User: The target is a DnaA N-terminal domain-containing protein from unclassified Acidobacteriota, and the binder is a nanobody.
Target sequence: MPAAPLYAILNSEAGGAEPSNRAMTIWDQVLDALRPKMPAEDFRRWFGATAHASDSGDQITVWVPTESIRRHIVLHYGDAIDRALAALGRQNTLVRLIVGGGDEDDEEE
Starting design: QVQLQESGGGLVQAGDSLRLSCAASGRSISRYLMGWFRQAPGKEREFVAASGGETYYSDSVKGRFTISRNNAKNTVYLQMNSLKPEDTAVYYCVAIDVNDDDDEDFTWLKFYWGQGTQVTVSS

Folding the sequences together gives this model.
């Protein structure tokens, strides 16, 4: 028995409220702008494992899984990301890509 | 600001070689991740090659194209061998301004583009 998506239930208030952009990060919005510009396989390959880390207003930080993916994103999509940020009113925001993130699940003992 | 001027494009036959040059002024190319992109009619600009600490090539040009630089002349080159009709495009030099000396975090500040040079490969 499929359950309704939780966000749909929480947002079922009558009254004509416009759909809200709750829970969307700036990175989500950038990714939405990029998605129609490439095949779905390429989007998943290069961006599917990226994750928003923080947004200070001057800088957004994004985790990427490897240095190879980081370099590919910069080389192939850095200009497109800058254009997406400009369209979102964030033309002065820098993007920081961090490989590996924080605490890894290294085996202990 | 770095300014980039490409040269060396032209009309060639399939199988020929061509060398593109990109002369930079205003800043040393040693500060940038230097590269080449191309745009065929009706397509998005696509990555071709880049030179920084390592060199990268797109799969479509690997083995046929070689990027190199001459820091003394502030110039980057793209040697294109075994050209094919699908290599026909406007080729753009790019300088990617990355975060200065913070090697743990990779941040790009801006892409600087040349004006492009046309390469046409007839069959």
């Amino acid at each position: 028995m499929p359950a309704a998506p939780l966000y749909a239930i929480l947002n079922s208030e009558a009254g004509g409220a416009e759909p809200s952009n709750r829970a969307m990060t700036i990175w989500d919005q950038v990714l939405d702008a990029l998605r129609p510009k490439m095949p779905a396989e390429d989007f998943r390959r290069w961006f599917g494992a990226t994750a928003h880390a923080s947004d200070s207003g001057d800088q957004i930080t994004v985790w990427v899984p490897t240095e190879s993916i980081r370099r590919h994103i910069v080389l192939h999509y850095g200009d497109a990301i800058d254009r997406a940020l400009a369209a979102l009113g964030r033309q002065n925001t820098l993007v920081r890509l961090i490989v590996g993130g924080g605490d890894e699940d290294d085996e202990e003992e | 600001q770095v300014q980039l001027q490409e040269s060396g494009g032209g009309l060639v036959q399939a199988g020929d070689s061509l060398r593109l040059s990109c002369a930079a002024s205003g800043r040393s190319i040693s500060r940038y991740l230097m590269g080449w992109f191309r745009q065929a009619p009706g397509k998005e600009r696509e990555f071709v090659a880049a030179s920084g600490g390592e060199t990268y090539y797109s799969d479509s040009v690997k083995g046929r194209f070689t990027i190199s630089r001459n820091n003394a002349k502030n110039t980057v080159y793209l040697q294109m061998n075994s050209l094919k009709p699908e290599d026909t495009a406007v080729y753009y030099c790019v300088a990617i301004d990355v975060n200065d000396d913070d090697d743990e975090d990779f941040t790009w500040l801006k892409f600087y583009w040349g004006q492009g040079t046309q390469v046409t490969v007839s069959s």
How does the binder sit?

Reply: Every structure and binding effect here is predicted, not measured. Numbering is sequential along each chain, not by an antibody scheme.

The binder's L33, A50, F47 and Y56 gather around L75 on a target helix. In CDR3, F106, W108 and F111 cover the target's V74, while W108 and L109 reach a neighbouring strand. The binder's R45 and D105 form salt bridges with the target's D79 and R96. This design is the first incumbent, the best so far, on which each round builds.

User: Does A50F+W108T hurt binding?

Reply: Yes, predicted binding falls sharply, and no reliable pose emerges. Phenylalanine may crowd the target's L75, while threonine is probably too small to replace W108 against the target's V74, I81 and L97.

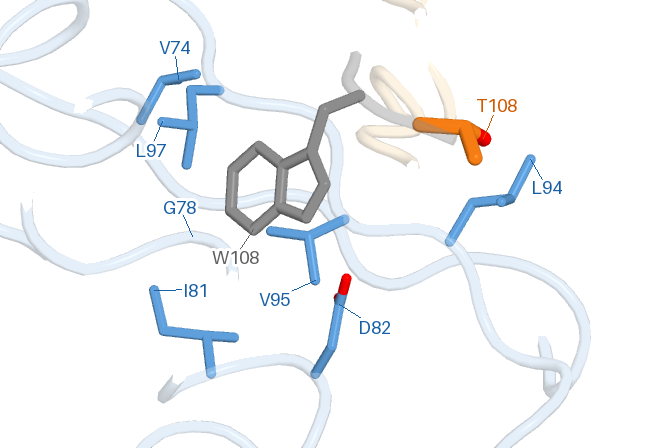
W108T (old side chain gray, new orange) is overlaid on the incumbent's pose near target V74, I81 and L97 (blue). These views use one predicted model apiece and draw its polar contacts as dashes; a bond that most other predictions lack is treated as absent in the text.

User: Statement: Y56L+F111S would impair recognition of the target. True?

Reply: True, severely, by prediction, with the pose left uncertain. Leucine cannot make Y56's hydrogen bond to the target's R71, and serine removes the ring lying over the target's V74 and G78.

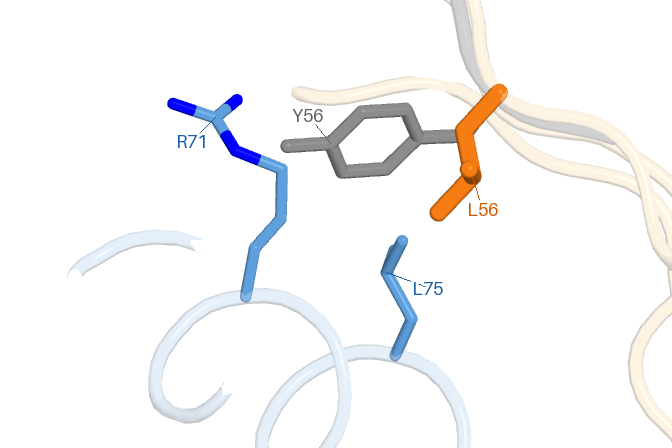
Y56L is overlaid on the incumbent's pose beside target R71 and L75.

User: If we introduce L33Y+T107P, should we expect improvement?

Reply: No, expect a steep decline and no settled pose. Tyrosine may be too bulky where L33 meets the target's L75. T107 only grazes the target's V95 and R96, but proline could distort the loop.

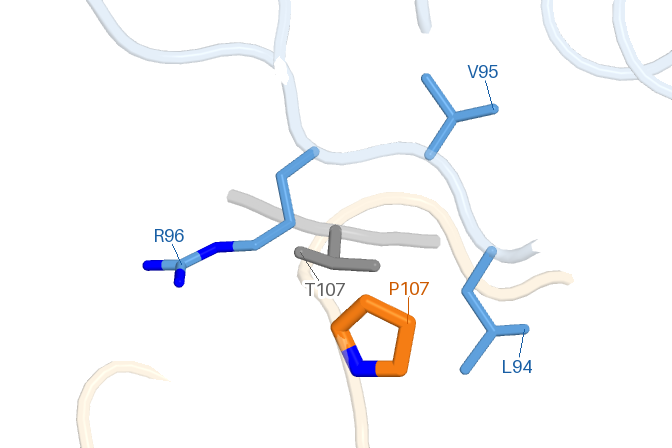
T107P is shown with target L94, V95 and R96.

User: Can you tell me whether A50Y+D105R damages the interface?

Reply: Yes, predicted binding suffers badly, without a dependable pose. Another large ring replaces A50 beside the target's L75, and arginine puts a like charge where D105 pairs with the target's R96.

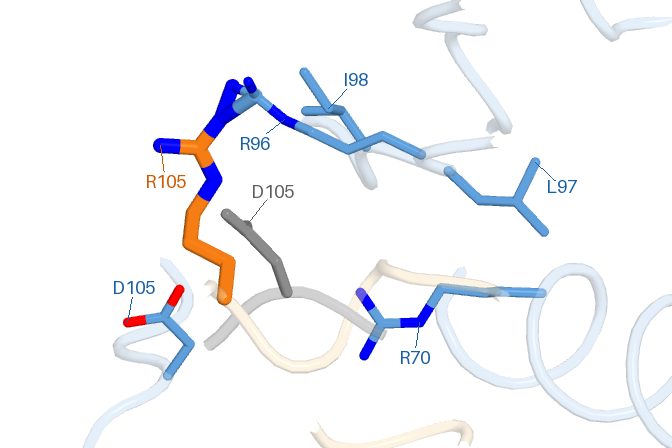
D105R is shown with target R70, R96 and I98.

User: True or false: F106R+F111N would boost affinity.

Reply: False; predicted affinity plunges and the pose is unresolved. Both rings covering the target's V74 give way to polar side chains, and the arginine may also be repelled by the target's R70.

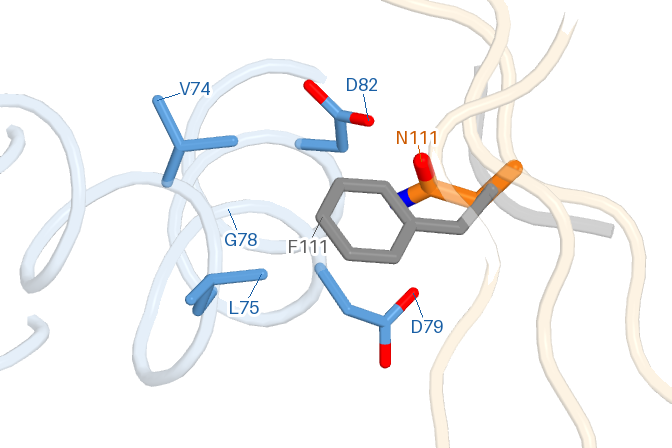
F111N is overlaid on the incumbent's pose near target V74, G78 and D79.

User: Does W108Y+F111L hurt binding?

Reply: Yes, predicted binding drops, though less steeply, and the pose is unclear. Both side chains shrink, perhaps loosening their shared hold on the target's V74 and G78.

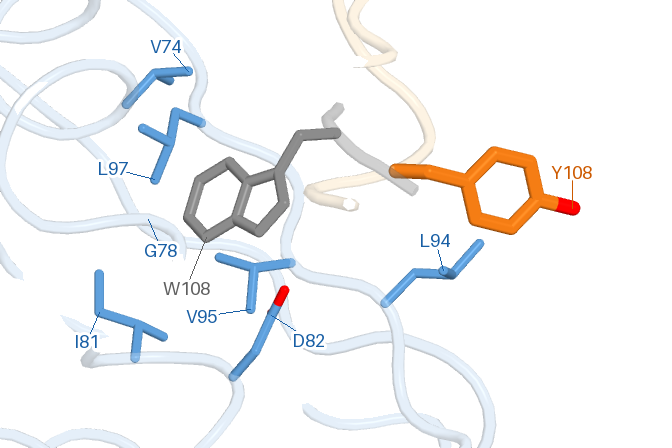
W108Y is overlaid on the incumbent's pose near target V74, I81 and L97.

User: Statement: E104L+D105E would impair recognition. True?

Reply: Not true; predicted recognition stays steady. Position 104 goes from brushing the target's R70 to a backbone hydrogen bond with it, while position 105 loses its salt bridge to the target's R96. The binder's K110 gains contact with target L94, and W108 loses target V95. These shifts may cancel, and the incumbent stays.

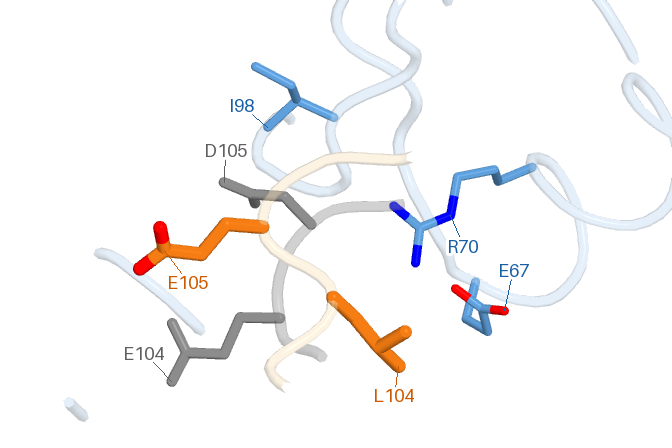
E104L+D105E is shown near target E67, R70 and I98, with the old binder overlaid on the new pose.

User: If we introduce W108M+F111I, should we expect improvement?

Reply: No, expect a large decline and no trustworthy pose. Both replacements are hydrophobic, but neither offers a flat ring against the target's V74 and G78, so shape probably matters too.

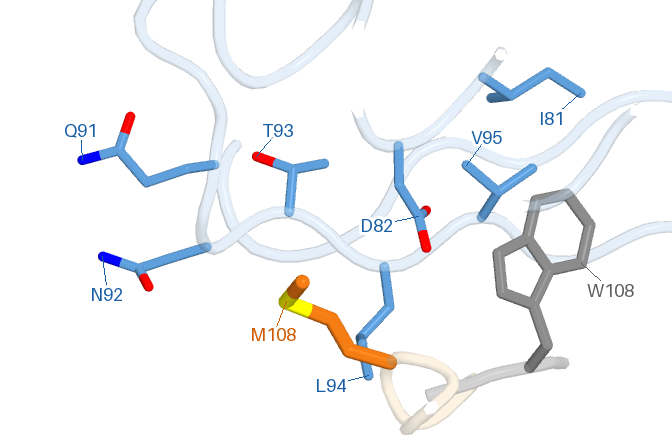
W108M is overlaid on the incumbent's pose near target I81, L94 and V95.

User: Can you tell me whether I96V+D102S damages the interface?

Reply: Yes, predicted binding suffers greatly, with no clear pose. The binder's I96 only skims the target's V74 and L75, and D102 has no lasting contact, so the contacts don't explain a loss this large.

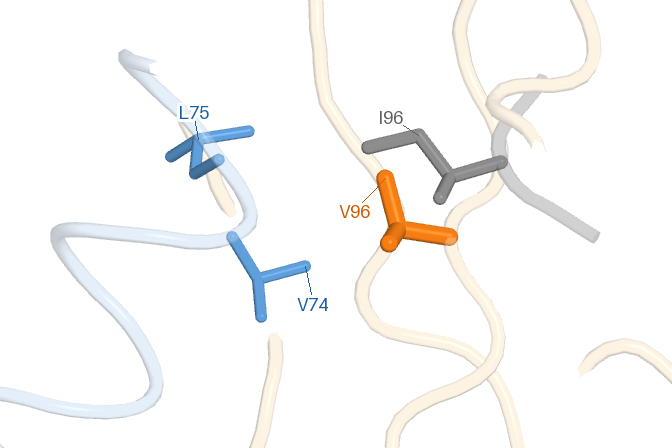
I96V is shown with target V74 and L75.

User: True or false: L33W+D102E would boost affinity.

Reply: False; predicted affinity goes down and the pose is doubtful. D102 has no stable contact to lose, so tryptophan crowding the target's L75 is a plausible, unproven cause.

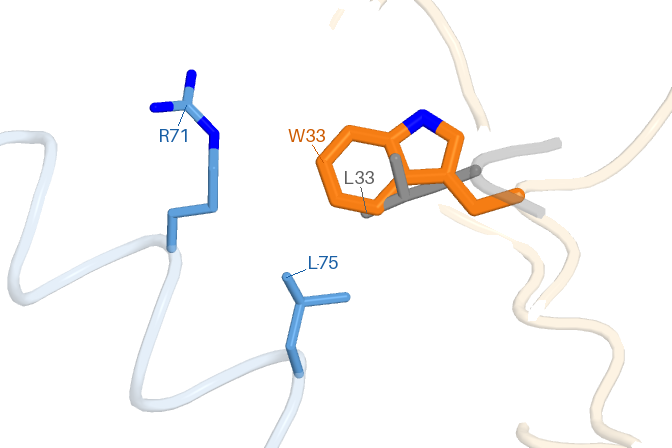
L33W is shown with target R71 and L75.

User: Does F106Y+F111G hurt binding?

Reply: Yes, heavily in the prediction, and no pose stands out. Tyrosine adds only a hydroxyl to the ring beside the target's R70, but glycine strips away the whole side chain covering the target's G78.

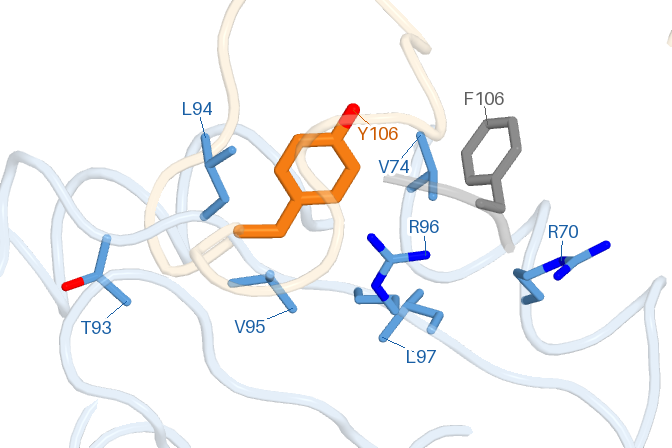
F106Y is overlaid on the incumbent's pose near target R70, V74 and R96.

User: Statement: F106Y+F111Y would impair recognition. True?

Reply: Not true; predicted recognition improves greatly, making this the new incumbent. Y106 leaves the target's R70 and V74 to lie against R96 and I98. Y111 still covers the target's G78 and adds a hydrogen bond to V74's backbone, while the binder's L33 loosens from target L75.

CDR3 now sits differently: L109 fills the hydrophobic patch that W108 held, and T107 and L109 pair with the target strand's backbone. Only position 111 differs from the previous round, so tyrosine there far outperforms glycine, but the gain over the start belongs to both replacements together.

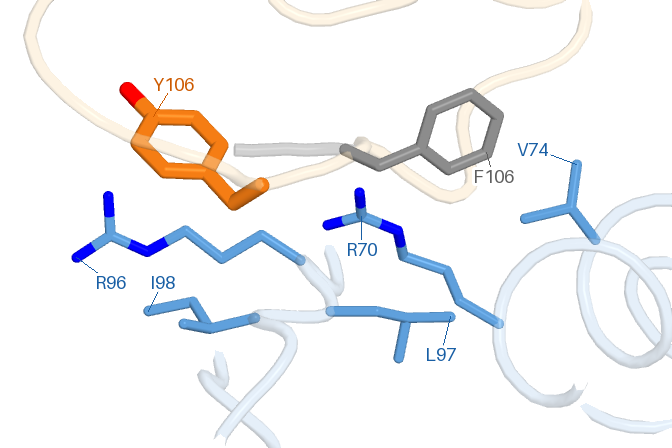
F106Y is shown with target R70, R96 and I98.

User: If we introduce I96V+Y106I into that incumbent, should we expect improvement?

Reply: No, expect a sharp decline and an uncertain pose. Valine shortens the side chain now resting on the target's V74, and isoleucine removes the ring against the target's R96 and I98.

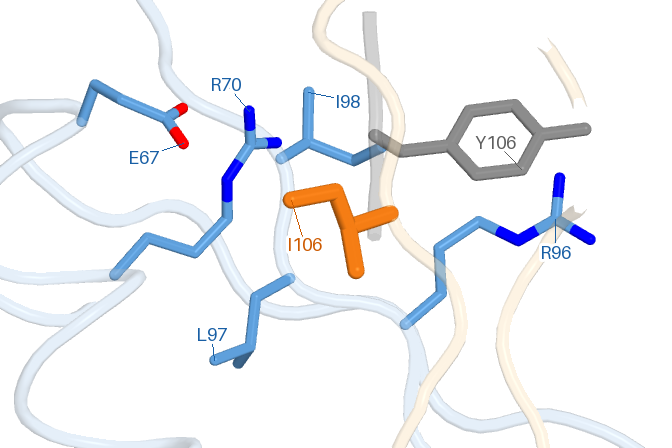
Y106I is shown with target R70, R96 and I98.

User: Can you tell me whether A50N+Y106S damages the interface?

Reply: Yes, predicted binding suffers severely, leaving no reliable pose. Asparagine brings a larger, polar group near the target's L75. Serine keeps a hydroxyl but probably cannot span the target's R96 and I98.

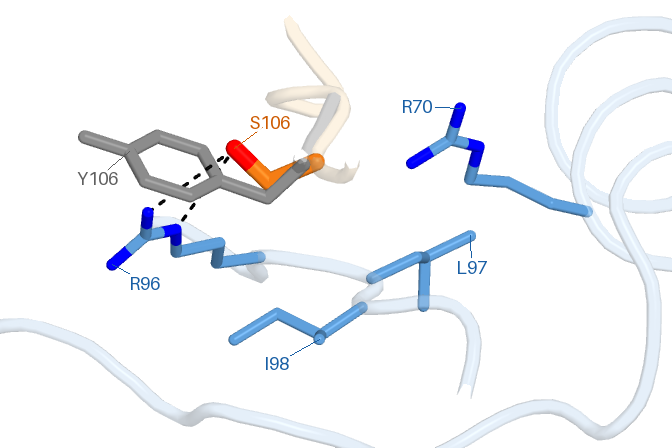
Y106S is shown with target R96, L97 and I98.

User: True or false: G53D+Y111F would boost affinity.

Reply: False; predicted affinity goes down. Position 53 makes no lasting contact either way. F111 still covers the target's G78 but loses the hydrogen bond to V74, suggesting that the hydroxyl matters. The binder's W113 gains contact with target D79, but its R45 also nears the like-charged target R83.

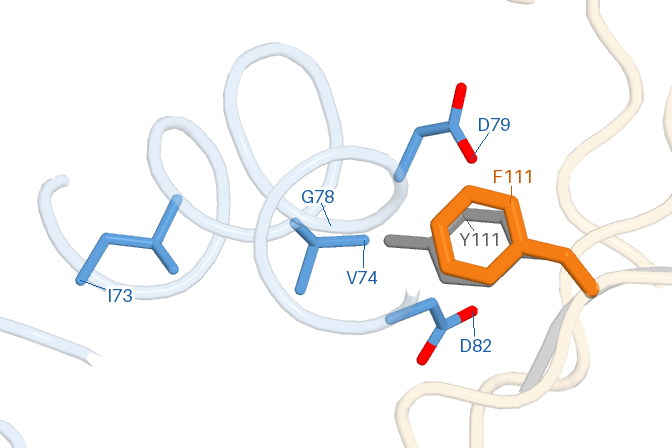
Y111F is shown with target V74, G78 and D79.

User: Does Y106W+L109Q hurt binding?

Reply: Yes, predicted binding falls far, and the pose is unresolved. Glutamine puts a polar amide where L109 nestles among the target's V74, I81, V95 and L97. Tryptophan may also fit poorly against the target's R96 and I98.

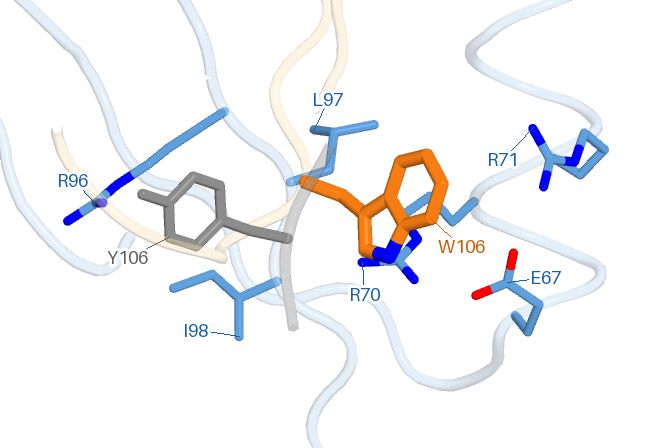
Y106W is overlaid on the incumbent's pose near target R70, R96 and I98.

User: Statement: Y56Q+T107K would impair recognition. True?

Reply: True, and strongly so by prediction, with no convincing pose. Glutamine removes the ring against the target's R71 and L75. T107 hydrogen-bonds to the target's R70, which would probably repel lysine.

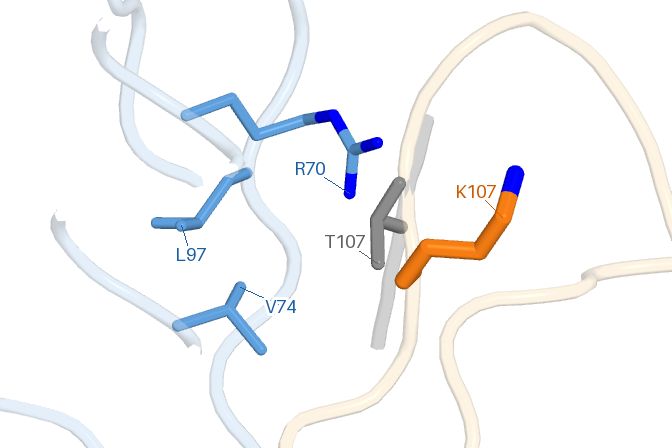
T107K is shown with target R70, V74 and L97.

User: If we introduce L33F+K110H, should we expect improvement?

Reply: No, expect a large decline and no firm pose. L33 only brushes the target's V74 and L75, as K110 does the target's L94. Such light contacts explain little, though every ring tried at 33 accompanies a decline.

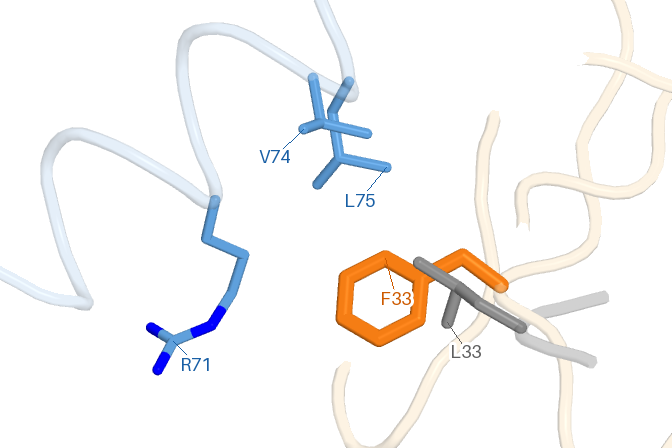
L33F is shown with target R71, V74 and L75.

User: Can you tell me whether V98D+W108Y damages the interface?

Reply: No, it is predicted to benefit binding, and it becomes the incumbent. V98 has no stable contact, whereas D98 forms a salt bridge with the target's R71. Y108 keeps the target's L94 and R96 but gives up Q59 and V95. The binder's L33 also meets target R71, and E104 pairs with target R96.

Neither replacement can be credited alone. W108Y accompanies a decline earlier, but with F111L and with position 108 in the hydrophobic patch, so context probably matters.

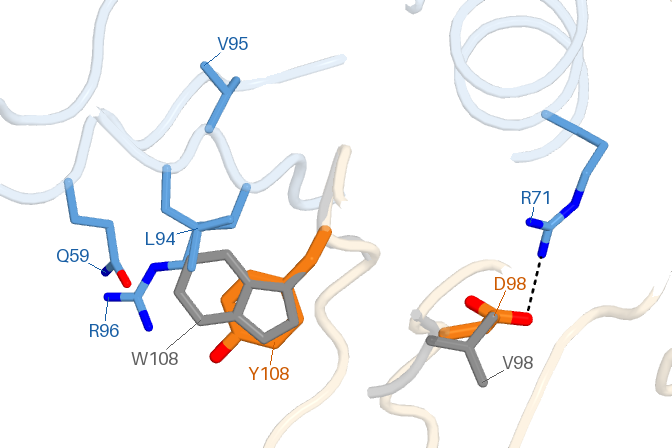
V98D+W108Y is shown with target R71, L94 and R96.

User: Which design is best overall, and what does this target want?

Reply: The best carries V98D+F106Y+W108Y+F111Y. Its predicted binding is far better than the start's, and its modelled interface is confident.
Final design: QVQLQESGGGLVQAGDSLRLSCAASGRSISRYLMGWFRQAPGKEREFVAASGGETYYSDSVKGRFTISRNNAKNTVYLQMNSLKPEDTAVYYCVAIDDNDDDDEDYTYLKYYWGQGTQVTVSS

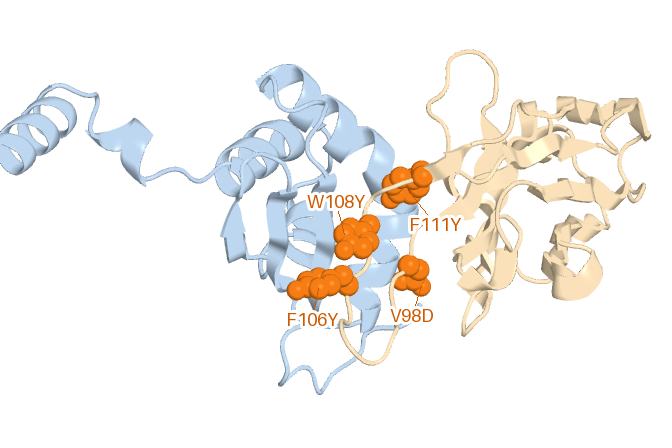
The final complex shows the target in pale blue, the binder in pale orange and the changed side chains as orange spheres.

The predictions favor a CDR3 that fits between the target's helix and strand. The binder's L109 supplies a hydrophobic side chain for the target's V74, I81, V95 and L97, while T107 and L109 pair with the strand backbone. Tyrosine suits binder positions 106 and 111, offering both a flat surface and a hydrogen bond, to the target's R96 and V74 backbone respectively. A ring at 108 covers the target's L94 and R96.

Around this core, the binder's F37, F47 and Y56 enclose the target's L75, and its I96 rests on V74. The binder's acidic D98, E104, D105 and E44 meet the target's R71, R96, R70 and R83 respectively, and its R45 meets the target's D79.

Since replacements come in pairs, individual blame is uncertain. Still, the predictions discourage larger side chains at binder positions 33 and 50, losing the rings at 56, 106, 108 or 111, shortening I96, a polar residue at 109, and positive charges at 105 to 107, near the target's arginines.